Biochemist: How does a small helical binder grip a surface where aromatic and aliphatic side chains sit close to carboxylates? That is the problem posed by this site on a bacterial calcium-binding protein.

The target is: MPQLVHTPNSQLAGLFTMMEDNLRLPFETEIFGLKVTVERIDLTEGDEIVAVCKRSGKRQKVPILDLSLPSPPPEGAEWIAAYRYWRRGLQ

The starting minibinder, 88 residues long, is: MSTLTILLIRLIAMIVAAVIPKLARRLGISPTTREQVQLVRLFRRNFRKKFGRKATAESPEMVKRAKELKGDDDVLDEIIEEYKKETA

Predicted starting complex, target first:
């Protein structure tokens, strides 16, 4: 059965790739009041886009939708909004 | 806003509809999301080789060029070869 056209997996792959291409990285933000540097994004095996955040030489993966954005937001942040809307609109 | 968000999602759907089904069909696979990301990355790499680095900016021209590249069997075969090497 051809399930490739317009599947959620295909749309997520496109969203990730456009975010990867357009989001200005690295950028700094705060998680629980602590400064972190978002160095890149990645896609988990659970089909979730995560930010790879660095603080004090250690890296942690944080769901991109849970991330607070700085003011002003980084260039390309509209793709994070597109992903948020897409996740919500899978209903 | 919500209008920009909708347009971006539509652009993504157009790009996905233009490239992933053709590549998956030629590979004979039902790709996982990560496999589809790799296929889109390879398409983007070859798109940039042909049209320049900034050609992936969001615009009507990008959609037109992606459709042109999708119809280029030599490029699609190159993407298939690259994919097989990277996943071997």
């Amino acid at each position: 059965m051809p399930q490739l056209v317009h599947t959620p997996n295909s749309q997520l792959a496109g969203l990730f790739t456009m975010m990867e291409d357009n989001l200005r990285l690295p950028f700094e933000t705060e998680i629980f009041g602590l400064k972190v540097t978002v160095e890149r994004i990645d896609l988990t095996e659970g089909d979730e886009i995560v930010a790879v955040c660095k603080r004090s030489g250690k890296r942690q993966k944080v769901p991109i939708l849970d991330l607070s954005l700085p003011s002003p937001p980084p260039e390309g942040a509209e793709w994070i909004a597109a992903y948020r809307y897409w996740r919500r609109g899978l209903q | 806003m919500s209008t920009l968000t909708i347009l971006l999602i539509r652009l993504i759907a157009m790009i996905v509809a233009a490239v992933i089904p053709k590549l998956a069909r030629r590979l004979g696979i039902s790709p996982t999301t990560r496999e589809q990301v790799q296929l889109v990355r390879l398409f983007r790499r070859n798109f940039r080789k042909k049209f320049g680095r900034k050609a992936t900016a969001e615009s009507p021209e990008m959609v037109k060029r992606a459709k042109e590249l999708k119809g280029d069997d030599d490029v699609l075969d190159e993407i298939i070869e690259e994919y097989k090497k990277e996943t071997a």

Structural biologist: It has to cover nonpolar groups without stranding charged ones away from water. Every structure and binding change here is computed, reflecting how a prediction rates each variant's interface, and none is measured.

Biochemist: The first trial combines binder mutations Ala24→Ile and Val37→Leu. Any binding benefit?

Structural biologist: None; they are a large predicted liability. Val37, on helix 2, rests against target Ala13 and Phe16, while Ala24, on helix 1, has no steady partner. The variant cannot be placed reliably. Leucine may crowd the site, but the two effects can't be separated.

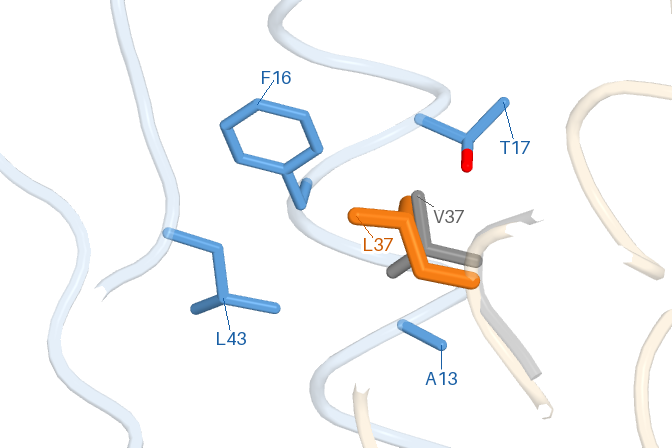
Val37→Leu, with the old side chain gray, the new one orange, and target Ala13, Phe16, Thr17 and Leu43 blue. The close-ups each come from a single predicted structure, whose polar contacts are dashed; the text counts only contacts that most of the models share.

Biochemist: Is complex formation favoured or disfavoured by Arg48→Asn?

Structural biologist: Disfavoured, in the prediction. Arg48, on helix 2, forms a salt bridge with target Asp21. No dependable arrangement emerges with asparagine, plausibly because it lacks both the charge and the reach.

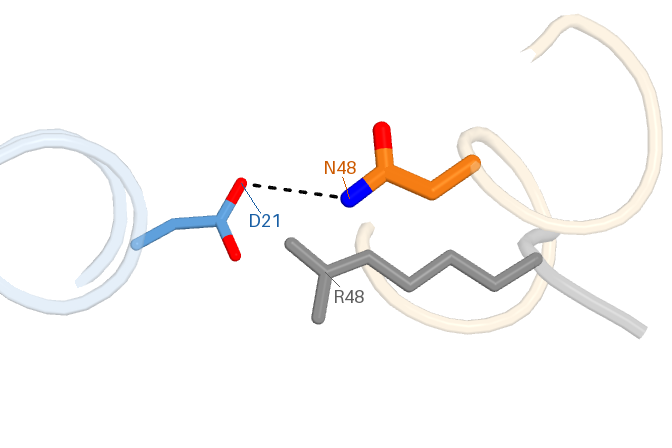
Arg48→Asn, shown with target Asp21.

Biochemist: Give a verdict on Ile12→Gln: tighter, looser or the same?

Structural biologist: About the same, as modelled. Ile12, on helix 1, lies against target Gly14, Leu15, Met18 and Trp79, of which glutamine keeps only Trp79. The binder shifts, bringing its Ile9 onto target Glu78 and its Ala13 onto target Leu15, which may compensate.

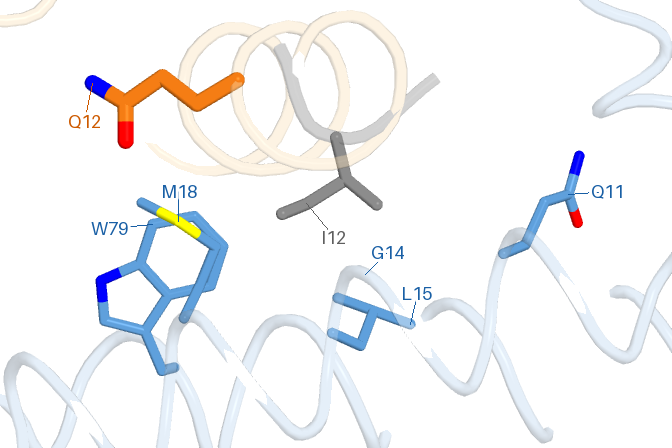
Ile12→Gln among target Gly14, Leu15, Met18 and Trp79.

Biochemist: True or false: the Glu58→Asp variant and the current lead bind about equally?

Structural biologist: True, by prediction. The binder's loop residue Glu58 sits near the like charge of target Glu78, whereas aspartate has no steady contact. Any repulsion relieved seems to matter little.

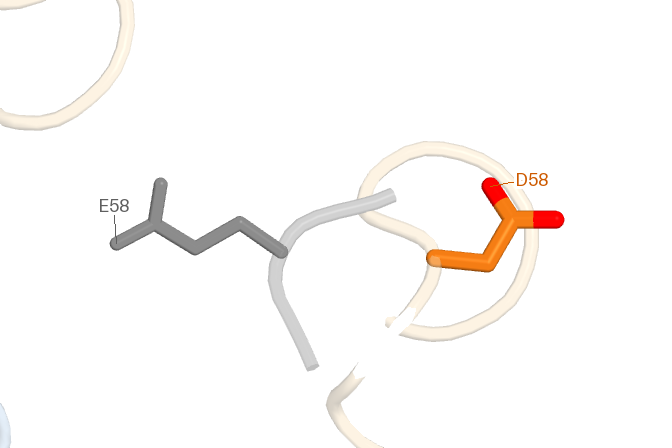
Glu58→Asp, with the old binder laid onto the new pose and no target residue close enough to draw.

Biochemist: Does binding gain anything from Arg48→Glu?

Structural biologist: No, it's a computed liability. An acid replaces the partner of target Asp21, and the binder's placement becomes uncertain. Since neutral asparagine also suffers, the missing salt bridge is the likely common cause.

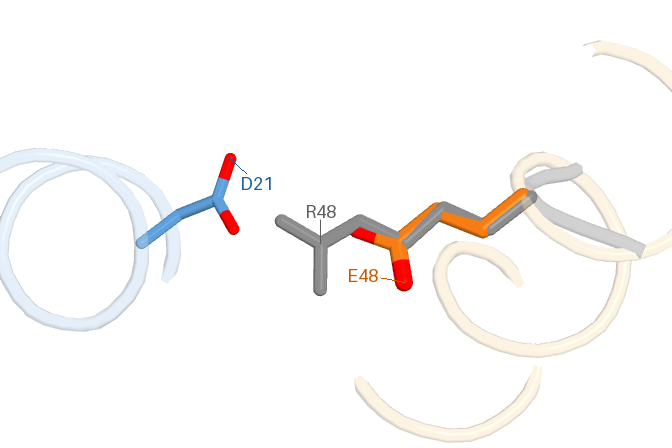
Arg48→Glu with target Asp21, the variant laid onto the earlier design's pose.

Biochemist: Does Ile15→Thr favour or disfavour the complex?

Structural biologist: It's predicted to favour it, and this variant becomes the current lead. Neither residue at this helix 1 position makes steady target contact, so the effect looks indirect. The binder shifts: its Ile9 gains target Glu78, its Ala13 gains target Leu15 and Trp79, and its Gln36 loses a hydrogen bond to target Ser10.

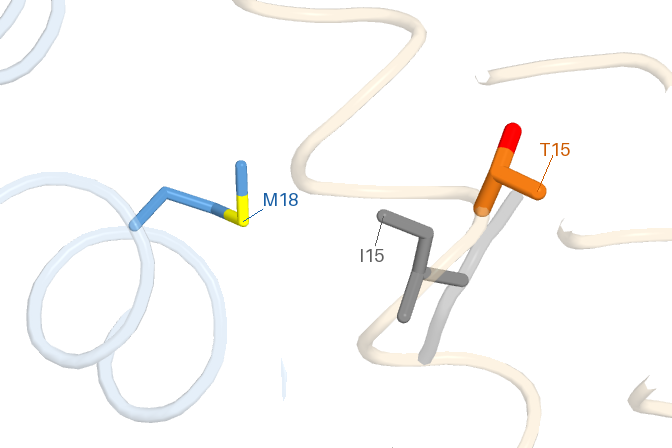
Ile15→Thr, shown with target Met18.

Biochemist: With Thr15 carried forward, is Arg44→Tyr tighter, looser or the same?

Structural biologist: Looser, as computed. Arg44, on helix 2, pairs with target Glu20, hydrogen-bonds to the backbone of target Thr17 and leans on target Asp21. Tyrosine trades all that for packing against target Met18, apparently a poor exchange beside these acids.

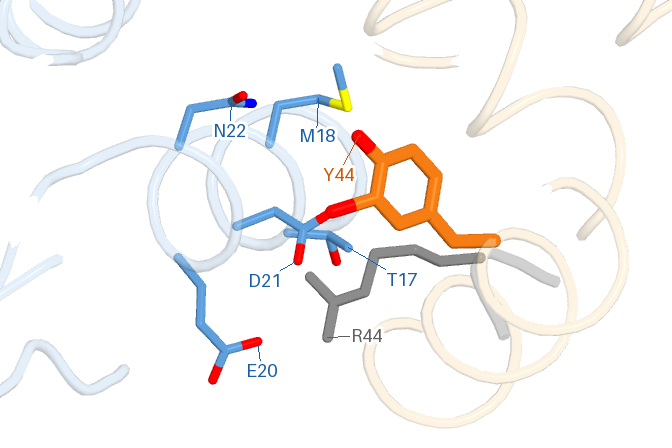
Arg44→Tyr among target Thr17, Met18, Glu20 and Asp21.

Biochemist: Suppose I claim that Ile20→Arg with Thr56→Asn binds about as well as the current lead.

Structural biologist: False; it's expected to bind worse. Ile20, on helix 1, touches target Ser10, and the loop's Thr56 hydrogen-bonds to target Asp21. The variant has no trustworthy bound structure, and either mutation could be responsible.

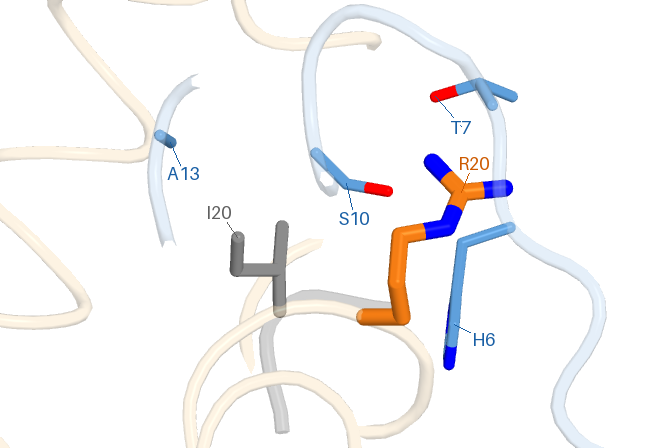
Ile20→Arg with target His6, Thr7, Ser10 and Ala13.

Biochemist: Any benefit from Ala13→Ser in the binder's helix 1?

Structural biologist: None; predicted binding weakens. Alanine nestles against target Leu15 and Trp79, while serine only grazes target Gln11. A hydroxyl probably suits that nonpolar patch poorly. Binder Thr56 and Glu58 also lose contacts.

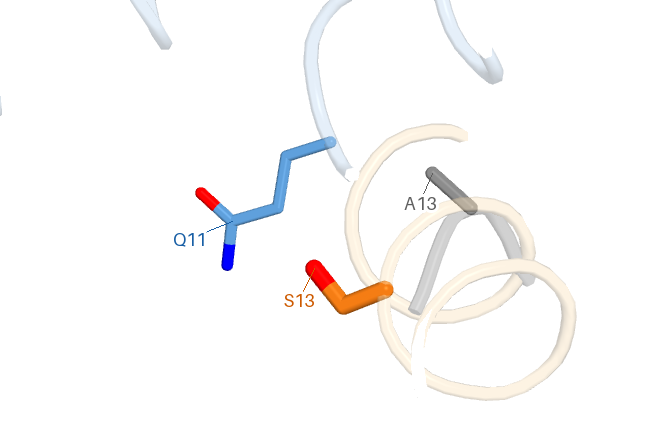
Ala13→Ser near target Gln11, with the old binder laid onto the new pose.

Biochemist: And Ala13→Leu: is association favoured or disfavoured?

Structural biologist: Neither, as modelled, so alanine stays. Leucine keeps target Leu15 and Trp79 and adds target Gly14. The same loop contacts disappear as with serine, which suggests that serine's trouble is the lost nonpolar packing.

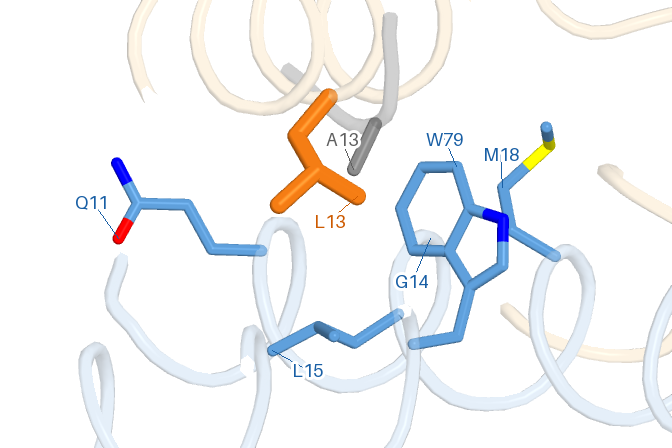
Ala13→Leu among target Gly14, Leu15 and Trp79.

Biochemist: What's the verdict on Arg41→His?

Structural biologist: Looser, by prediction. Arg41, on helix 2, makes a salt bridge with target Glu20. Histidine hydrogen-bonds to that acid and touches target Thr17, but a mostly neutral ring presumably can't replace the charge pair.

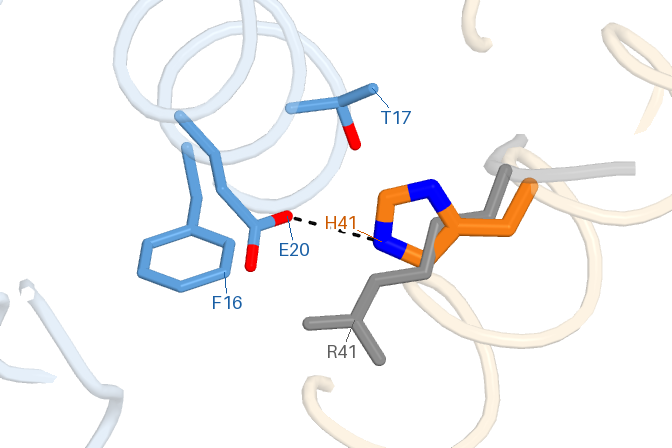
Arg41→His beside target Phe16, Thr17 and Glu20.

Biochemist: True or false: Arg25→Lys with Arg44→Asp leaves binding about equal?

Structural biologist: False; computed binding is far worse. Arg25, on helix 1, has no steady partner, whereas Arg44 engages target Thr17, Glu20 and Asp21. An acid facing acids is the likelier culprit, though the mutations come together and the variant's placement is unreliable.

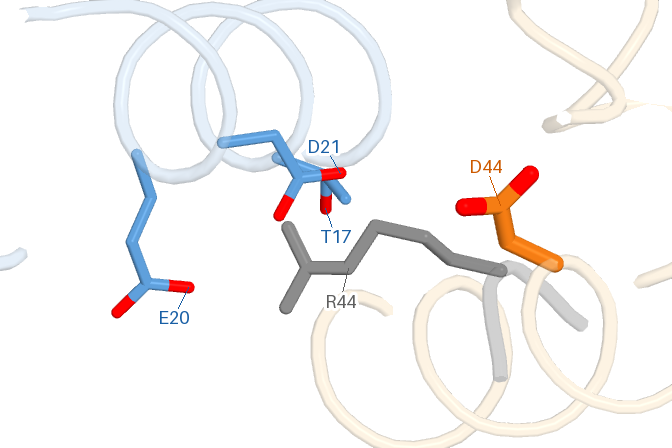
Arg44→Asp with target Thr17, Glu20 and Asp21.

Biochemist: Is there any benefit from Ile9→Ala together with Arg10→Tyr?

Structural biologist: Yes, a large predicted benefit, and both join the current lead. On helix 1, Ile9 contacts target Glu78, Trp79 and Ala82, of which alanine keeps Trp79. Arg10 lies on target Tyr85, and tyrosine extends to target Trp86 as well. Binder Met1, Thr5 and Ile6 gain target Ala77, Glu78 and Ala81 respectively, though some contacts elsewhere go. A small residue beside an aromatic one may seat the helix better, but neither earns the credit alone.

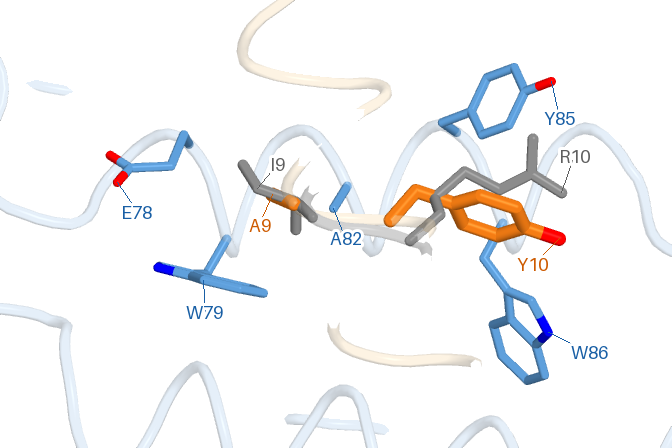
Ile9→Ala and Arg10→Tyr with target Glu78, Trp79, Ala82, Tyr85 and Trp86.

Biochemist: Is the complex favoured or disfavoured by Ile6→Glu plus Ala9→Val?

Structural biologist: Disfavoured, as computed. Position 6 of helix 1 still touches target Ala81, and valine adds target Glu78 to the Trp79 contact, while binder Leu7 leaves target Tyr85. The cost could come from charge against a nonpolar spot, extra bulk, or both.

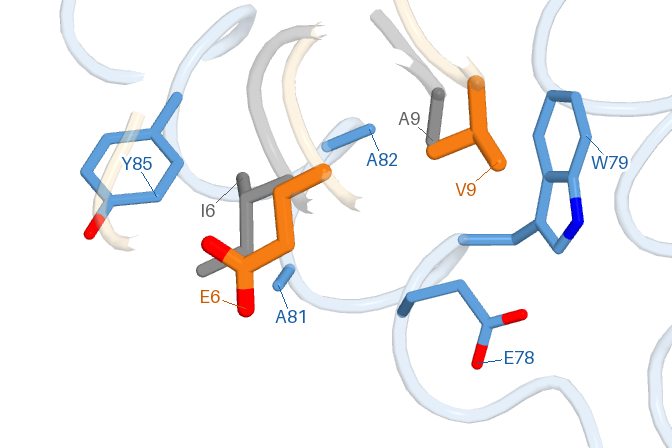
Ile6→Glu and Ala9→Val near target Glu78, Trp79 and Ala81.

Biochemist: Tighter, looser or the same with Ala17→Gly?

Structural biologist: Much tighter in the prediction, making this the current lead. Ala17, on helix 1, skims target His6, Ser10, Gln11 and Gly14; glycine brushes just Ser10 and Gly14. Binder Met14 gains target Trp86, binder Thr33 gains target Leu43, and the backbone of binder Ala55 hydrogen-bonds to target Asn22, although binder Arg34 loses its salt bridge to target Asp42. Glycine usually costs helix stability, but dropping the methyl may permit a closer fit.

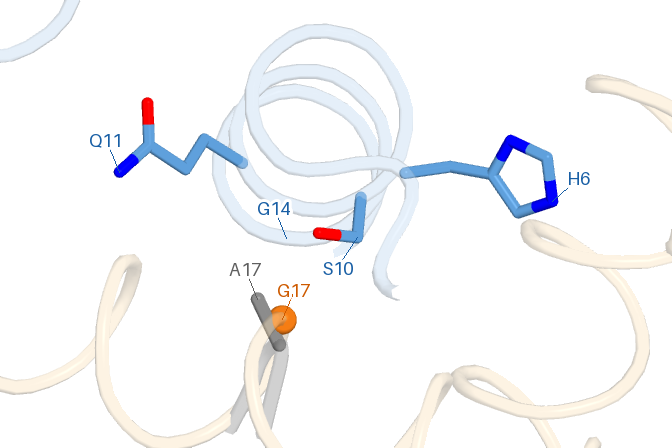
Ala17→Gly beside target His6, Ser10, Gln11 and Gly14.

Biochemist: Here's a claim: Arg25→Tyr with Gln36→Tyr roughly matches that lead.

Structural biologist: False; it's modelled as binding far worse. Gln36, on helix 2, touches target Asn9 and hydrogen-bonds to the backbone of target Ser10, while binder Arg25 has no steady contact. No convincing complex emerges. The ring may not fit where glutamine does, but this trial doesn't isolate it.

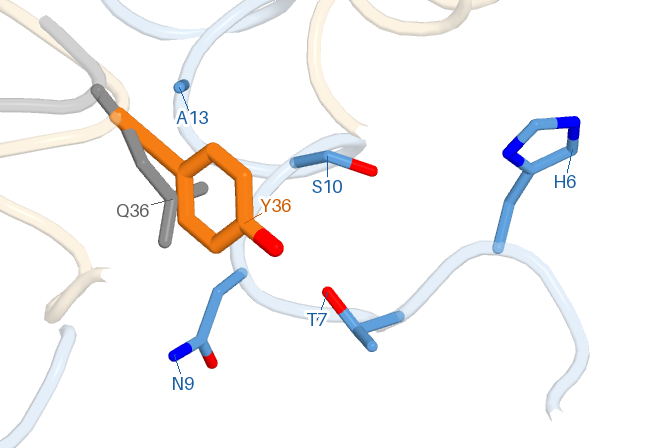
Gln36→Tyr near target Asn9, Ser10 and Ala13.

Biochemist: Does Val37→Trp bring any benefit?

Structural biologist: None; it's a severe predicted liability. Valine sits against target Phe16 and Thr17, while tryptophan meets target Leu43 instead. Binder Thr33 loses that leucine, and the binder's loop loses contacts with target Asp21 and Trp79. Excess bulk is a reasonable inference, consistent with the earlier pair containing Val37→Leu.

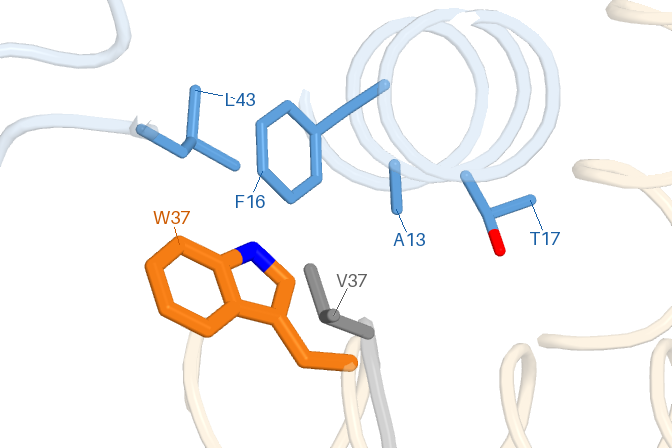
Val37→Trp among target Ala13, Phe16, Thr17 and Leu43.

Biochemist: Which design comes out best overall?

Structural biologist: The one carrying Ile9→Ala, Arg10→Tyr, Ile15→Thr and Ala17→Gly. It's predicted to bind far better than the start, with a confidently modelled interface.

Its sequence is: MSTLTILLAYLIAMTVGAVIPKLARRLGISPTTREQVQLVRLFRRNFRKKFGRKATAESPEMVKRAKELKGDDDVLDEIIEEYKKETA

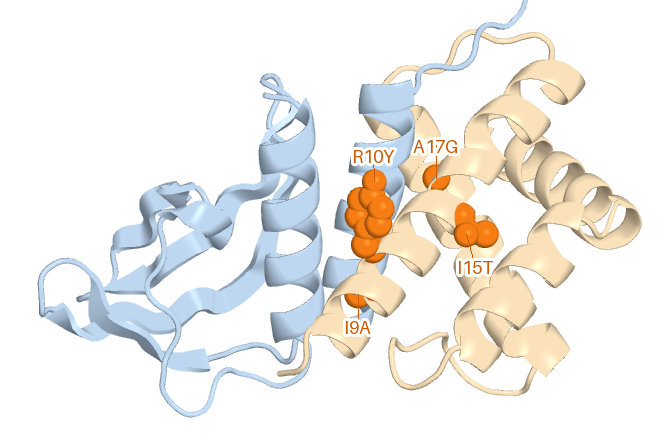
The whole final complex, with the target pale blue, the binder pale orange, and side chains that differ from the start as orange spheres.

Biochemist: So what does this target want from a binder?

Structural biologist: On helix 1, the predictions favour a close, largely nonpolar fit. Small Ala9 and aromatic Tyr10, taken together, suit target Trp79, Tyr85 and Trp86. Binder position 13 accepts alanine or leucine against target Leu15, while position 12 tolerates glutamine. Thr15 and Gly17 are preferred in the binder, apparently for how they let other residues settle.

On helix 2, they favour arginines at 41, 44 and 48 facing target Glu20 and Asp21, compact Val37 against target Phe16, and probably Gln36 for its backbone hydrogen bond. They argue against neutralising or reversing those positive charges, putting serine at binder position 13, or crowding position 37 with a large ring.